The target is a bacterial toxin, or possibly one domain of it, with this sequence: MTGPEIEFEWDDAKSDACFEERGFDFEYAAQIFLGPVLQKPDDRKEYGEPRIRAAGLIEGIPFMVVYTVRGTCLRIISARKMHRKEWIKWQN

Its binding site has a hydrophobic stretch that includes helix residues F33, L34 and W87, strand residues F8, L38 and L57, and loop residue P36. It also offers acidic groups at E7, D12, E27 and E59.

The binder is an antibody Fv, numbered sequentially along each chain, and its heavy and light chains start as: VH: QVQLQQSGPRLVRPSQTLSLTCAISGDSVDSDSGEWSWIRQSPSRGLEWLGRTLYMFKWFDDYAVSVKSRITVNPDTSRNQFTLQLNSVTPEDTALYYCARGIGYLRRVFFGLDYWGQGTLVTVSS VL: QSALTQPASVSGSPGQSITISCTGTSSKKYRIFKVSWYQQHPDKAPKVLLYEVNKRPSGVSSRFSGSKSGNTASLTISGLQAEDQADYHCSSPFPGNPGVFGGGTKLTVL

Modelled complex:
């Protein structure tokens, strides 16, 4: 096995809700991690565990994924498309 | 038509730095149409991606874990080229080194290396 | 050990179709599997045949086609010709390694 592999997990009900409401699920959104991502701590609340906001592209479309680290696994908490102006602000 | 021309020394002593250059014609190293990679090939390891540099709104670099502590890939926009530096080499770094362009999908993950340099066989020995 | 497994060799006769497999060893949560394929003749650089499973760059023969089922991608070469004798490599991105390569498959044209 060459190179590290990272696994994902998520609450299936949340992923299904995302699909119903937004037209994509967490498996689709995880694709941002195949390319460059911009990451910031998610310190909008005290969550009891560190959360990270990751912004990246899927086929040129910016997405935001919130996740937490659990061992070698990234647990996806939420995902959404980003507006272009938001994506531009994240580049600073 | 994109072309990649490699240059650099073919013999490097253990503990020294391996440096290779890849000159680009038919594209720009800072274009959003490509991502710029180094790959090596040996009988024992096959093809092995080492690292890349790409320009999005700033330069991004990604390196394979196996070499991350020793590798740098640098773009040079004025000469339209990119370089590989691999520090502290050992005989296990002996390989055929290629540069390649990754197919840029509007800054998506690259899934194809559509143009390759001619290859440089680098031997690491005393 | 690669995260992508290919058969070491395959063979076929001129005019036949052959298929080369590339299987990922990731868990099912790692099913982000967008394979590219490369042909490499002796003493030559690899040349891309397919990207994103089944997309063919300009100038690549329609005899080369690709497919994917689950975590296995396949390269199919129809109308096999002597010039197809080469090594074939698959590659797929994984988190942390955007260019994982399979071990390669030597195709012999009989």

All effects described here come from a structure prediction model, and real binding may differ. Each variant is made from and compared with the parent, the best design so far.

What does heavy L106→R do in CDR-H3? It is predicted to be beneficial and is carried forward. Leucine only grazes target L57, while arginine grazes E59 and G60. The binder shifts, bringing heavy F110 against target G35 and light I32 against target F8. A positive charge may suit the neighborhood of E59, though such faint contact does not establish the cause.

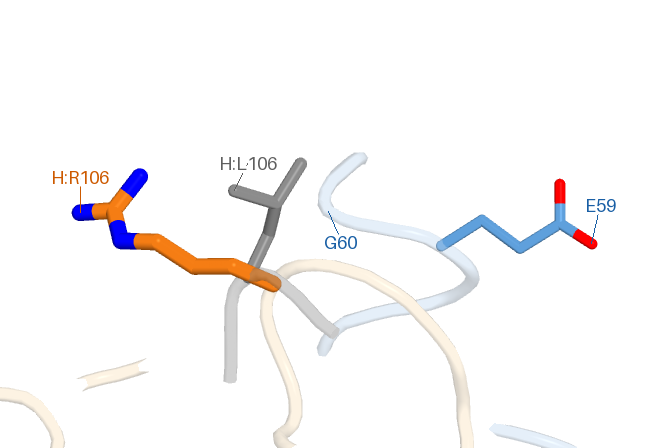
Heavy L106→R with target E59 and G60, showing the old side chain in gray, the new one in orange and target residues in blue. These views use one predicted model apiece and draw its polar contacts as dashes; the discussion ignores those that don't recur across predictions.

How does heavy R52→A in CDR-H2 fare with light I32→L in CDR-L1? The pair is predicted to be strongly deleterious. In the parent, heavy R52 hydrogen-bonds to the backbone of target L34, and light I32 rests against target F8, A30 and L34. The variant cannot be placed reliably on the target. Alanine cannot make that side-chain bond and leucine branches differently from isoleucine, so either swap could be responsible.

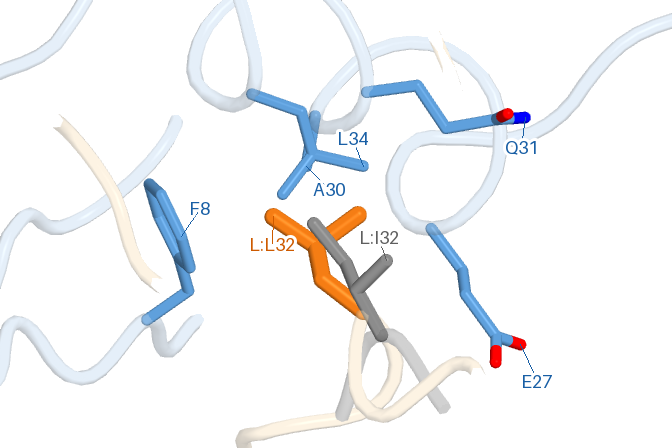
Light I32→L with target F8, E27, A30, Q31 and L34.

What follows from heavy F60→L in CDR-H2 plus light P93→W in CDR-L3? These swaps are predicted to be very harmful. Heavy F60 originally covers target P36 and L38, and light P93 meets target L34; afterward, no dependable binding arrangement emerges. Leucine may offer too little surface, or tryptophan may be too bulky to replace a compact proline.

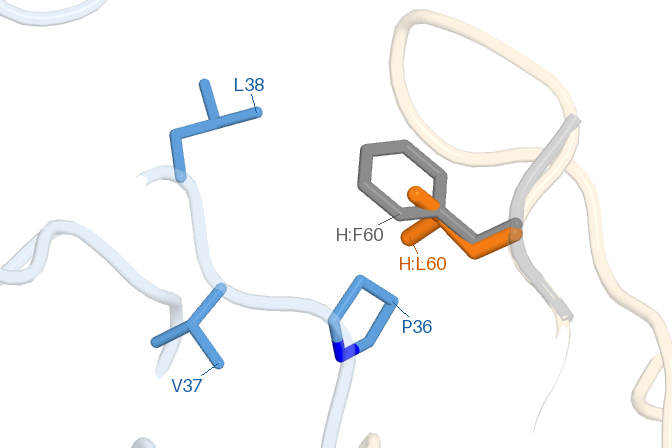
Heavy F60→L with target P36, V37 and L38, the variant laid onto the parent's pose.

What if heavy L54→Q in CDR-H2 accompanies light K34→I in CDR-L1? The result is predicted to be severely deleterious. The parent sets heavy L54 against target P36, while light K34 touches and hydrogen-bonds to target Q31. The variant's position is uncertain. One swap makes a hydrophobic contact residue polar and the other removes a hydrogen-bond donor, and this comparison cannot separate them.

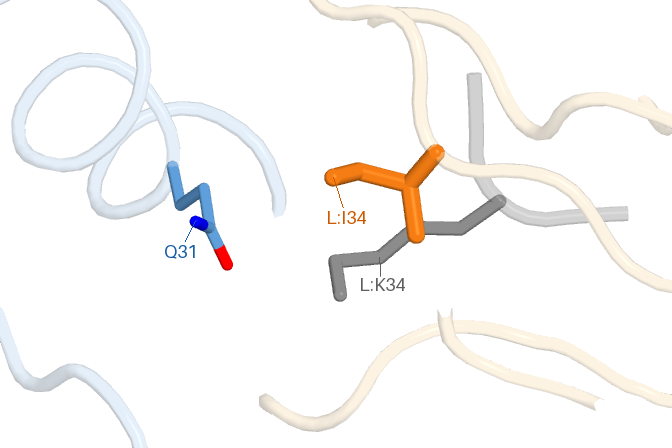
Light K34→I with target Q31.

How do heavy R108→S and heavy F111→G, both in CDR-H3, affect the design? Together they are predicted to be helpful, and both enter the parent. Serine gives up arginine's salt bridge and only brushes target E59, while heavy position 111 has no consistent contact before or after. Elsewhere, heavy Y105 gains a backbone-to-backbone hydrogen bond with target G60, heavy V109 meets target Q31, and light K29 forms a salt bridge with target D12, although heavy F110 leaves target G35. The smaller residues may let the loop settle differently.

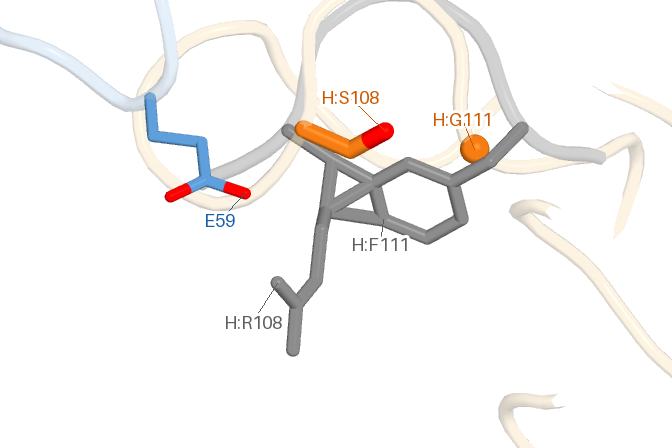
Heavy R108→S and F111→G with target E59.

What is the effect of heavy V109→S in CDR-H3? It is predicted to be neutral, so the parent stays. Valine lies against target Q31, L34 and I58, whereas serine just reaches E59. Also lost are the heavy Y105 bond to target G60, the light Y30 contact with target E9 and the light K55 salt bridge to target E59. The contacts do not explain why these losses cost so little.

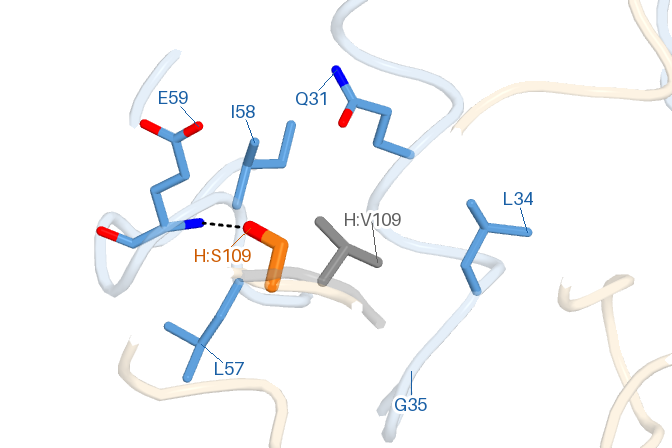
Heavy V109→S with target Q31, L34, G35, L57, I58 and E59.

Where does heavy L54→V in CDR-H2, paired with light P93→L in CDR-L3, leave the design? The combination is predicted to be very harmful. Heavy V54 still touches target P36 and light L93 still touches target L34. However, heavy V109 loses target I58, light Y30 loses target E9, and light K34 loses its bond to target Q31. Keeping both positions nonpolar is apparently insufficient, perhaps because their shapes help position other loops.

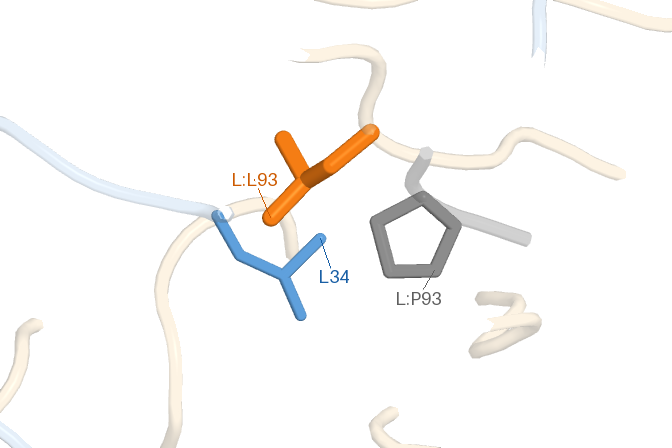
Light P93→L with target L34.

What comes of heavy F57→H in CDR-H2 with light F94→L in CDR-L3? This variant is predicted to be deleterious. Heavy F57 contacts target L38 and Q91, but the more polar histidine keeps only Q91. Light F94 lies against target P4, while leucine finds no lasting partner. Lost hydrophobic contact at either position could account for the decline.

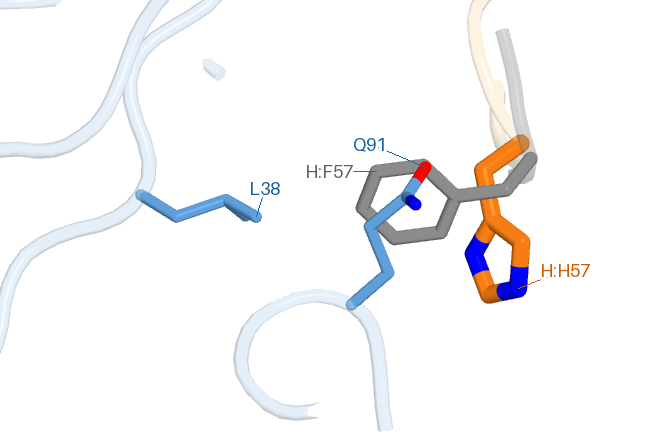
Heavy F57→H with target L38 and Q91.

How does light Y30→V in CDR-L1 compare with the parent? The swap is predicted to be harmful. Tyrosine spans target F8, E9 and W10 and hydrogen-bonds to D12; valine, shorter and without a hydroxyl, holds none of these. The binder moves, parting light S26 and K28 from target E7 and breaking the heavy Y105 bond to target G60. Tyrosine seems to help anchor this parent.

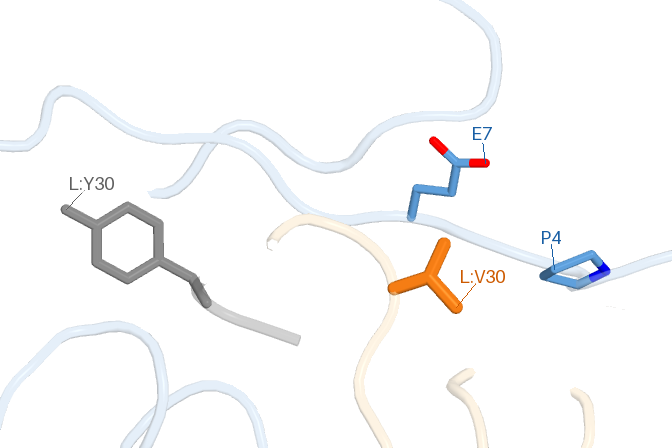
Light Y30→V with target P4 and E7, the old binder laid onto the new pose.

What happens with light K29→R and light K34→I, both in CDR-L1? They are predicted to be harmless but bring no gain and are not kept. Arginine loses the salt bridge to target D12, isoleucine touches target Q31 without a hydrogen bond, and light Y30 leaves target E9. Neither lysine appears essential. This points toward heavy L54→Q as the likelier problem in the earlier pairing with light K34→I, although the parent has since changed.

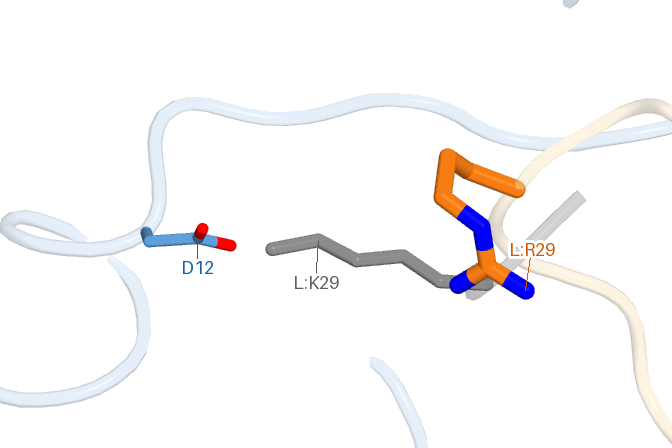
Light K29→R with target D12.

What about heavy L113→F in CDR-H3 alongside light Y30→P in CDR-L1? The effect is predicted to be strongly deleterious. Heavy L113 has no regular target partner, whereas light Y30 engages target F8, E9, W10 and D12. With both replaced, the model finds no convincing placement. Proline removes the aromatic ring and restricts the backbone, but the larger phenylalanine could also disturb the antibody internally.

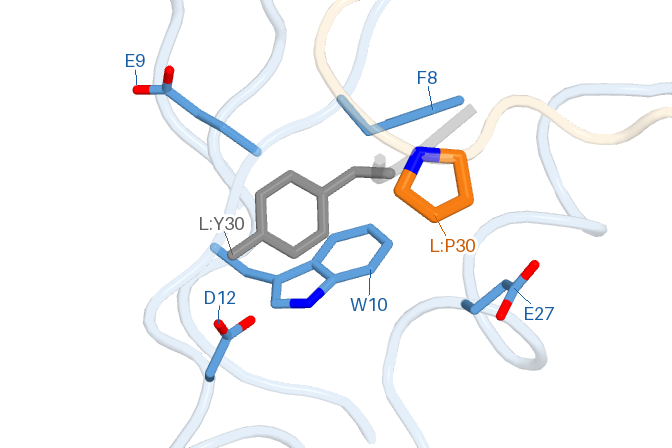
Light Y30→P with target F8, E9, W10, D12 and E27.

How does the design respond to heavy I103→P and heavy V109→W in CDR-H3? The pair is predicted to be highly beneficial, and this variant becomes the parent. Heavy position 103 makes no sustained target contact in either form. Where valine meets target Q31, L34 and I58, tryptophan covers L34, G35 and P36 and hydrogen-bonds to the L57 backbone. Heavy F57 gains target W87, heavy F110 gains target Q31, and light I32 gains target E27, while light K34 and K55 lose their links to target Q31 and E59. A broad ring with a hydrogen-bond donor plausibly suits this patch, though proline may contribute by shaping the loop.

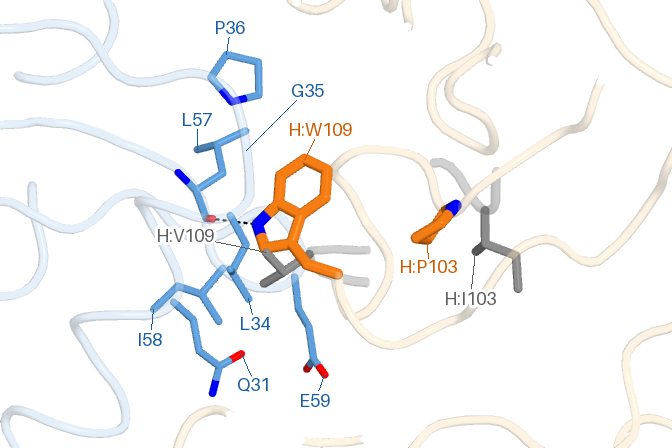
Heavy V109→W and I103→P with target Q31, L34, G35, P36, L57, I58 and E59.

What do heavy Y105→A in CDR-H3 and light P95→Q in CDR-L3 do together? They are predicted to be severely harmful. In the parent, heavy Y105 leans on target L57 and bonds to G60 through the backbone, while light P95 nestles against target I6, F8 and F33. No trustworthy complex emerges for the variant. Alanine could in principle keep a backbone bond, so the missing ring or a polar glutamine in the hydrophobic patch is a likelier cause.

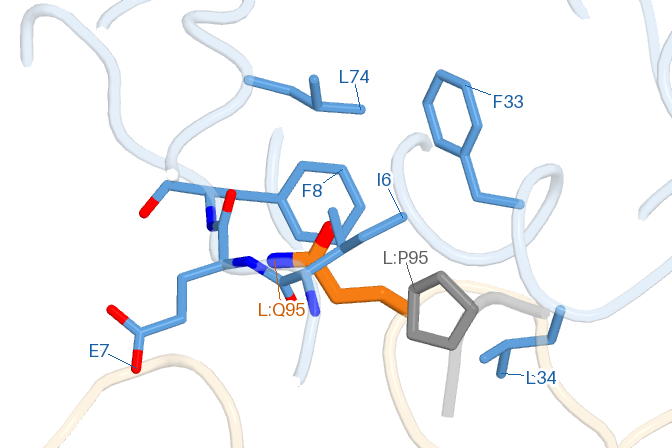
Light P95→Q with target I6, E7, F8, F33, L34 and L74, the variant laid onto the parent's pose.

How does heavy F60→V in CDR-H2 combine with light K29→H in CDR-L1? The outcome is predicted to be strongly deleterious. The original residues supply, respectively, contact with target P36 and L38 and a salt bridge to target D12; where their replacements sit is unresolved. Since an earlier variant tolerates losing that bridge, suspicion falls on the loss of the heavy F60 ring, though it is never tested alone.

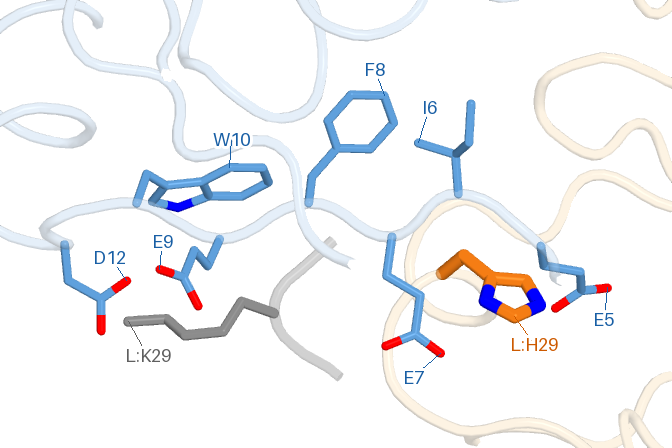
Light K29→H with target E5 through W10 and D12, the variant laid onto the parent's pose.

What results from light Y30→G with light R31→K in CDR-L1? This pair is predicted to be neutral and is not carried forward. Tyrosine in this parent rests only on target W10, and glycine skims F8 and W10. Arginine scarcely reaches target E27, whereas lysine lies along E7 and forms salt bridges with E5 and E7. The new charge pairs may offset the missing ring, or tyrosine may matter less in this parent.

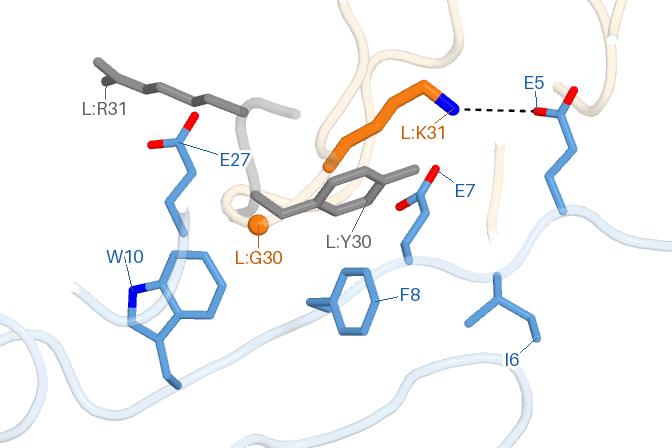
Light Y30→G and R31→K with target E5, I6, E7, F8, W10 and E27.

What is expected of heavy M56→F in CDR-H2 plus light P95→V in CDR-L3? The swaps are predicted to be very harmful. Phenylalanine keeps methionine's contacts with target L57 and W87 but loses P36, while valine retains proline's contacts with target I6, F8 and F33. Light I32 leaves target E27, yet light Y30 gains a backbone bond with target F8 and light R31 a salt bridge with target E5. These contacts do not readily explain so large a drop; methionine's flexibility or proline's rigidity may matter.

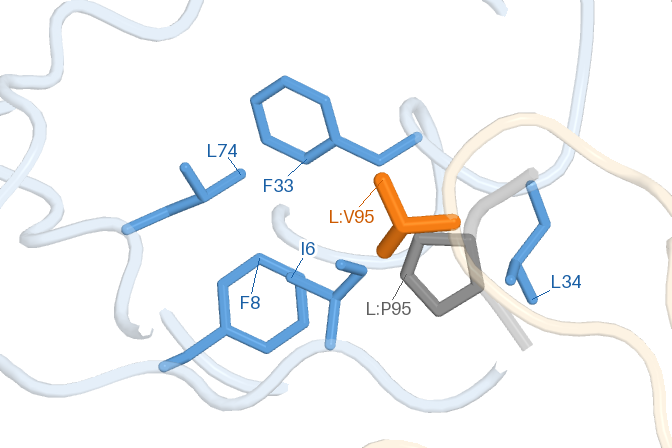
Light P95→V with target I6, F8, F33, L34 and L74.

The best design overall carries heavy I103→P, L106→R, R108→S, V109→W and F111→G, with the light chain unchanged. Together these swaps are predicted to be strongly beneficial relative to the start, and the interface is modelled with confidence.

Its sequence is: VH: QVQLQQSGPRLVRPSQTLSLTCAISGDSVDSDSGEWSWIRQSPSRGLEWLGRTLYMFKWFDDYAVSVKSRITVNPDTSRNQFTLQLNSVTPEDTALYYCARGPGYRRSWFGGLDYWGQGTLVTVSS VL: QSALTQPASVSGSPGQSITISCTGTSSKKYRIFKVSWYQQHPDKAPKVLLYEVNKRPSGVSSRFSGSKSGNTASLTISGLQAEDQADYHCSSPFPGNPGVFGGGTKLTVL

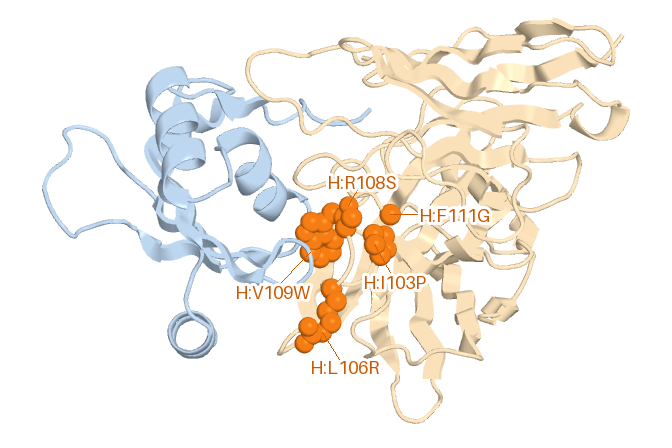
The whole final complex, with the target in pale blue, the binder in pale orange and side chains that differ from the start as orange spheres.

Against this target, the predictions favor closely fitted hydrophobic coverage around target L34, P36, L38 and L57. In CDR-H2, that means aliphatic heavy L54, flexible M56 and aromatic F57 and F60. In CDR-H3, they favor rings at heavy Y105, W109 and F110, with the first two residues also bonding to the target backbone, accompanied by heavy P103, R106 and small residues at 108 and 111. On the light chain, they favor I32 and the compact prolines P93 and P95 over the patch formed by target I6, F8, F33 and L34.

Individual salt bridges appear more negotiable, and the best design even leaves light E52 near the like-charged target E59. The predictions argue against shrinking the CDR-H2 rings, putting polar residues at heavy 54 or light 95, replacing the CDR-L3 prolines, or assuming that one hydrophobic side chain can stand in for another. They also favor keeping light Y30, whose removal is tolerated only in the variant with a neighboring new lysine. Because most swaps come in pairs, these preferences are firmer for the combinations than for any single position.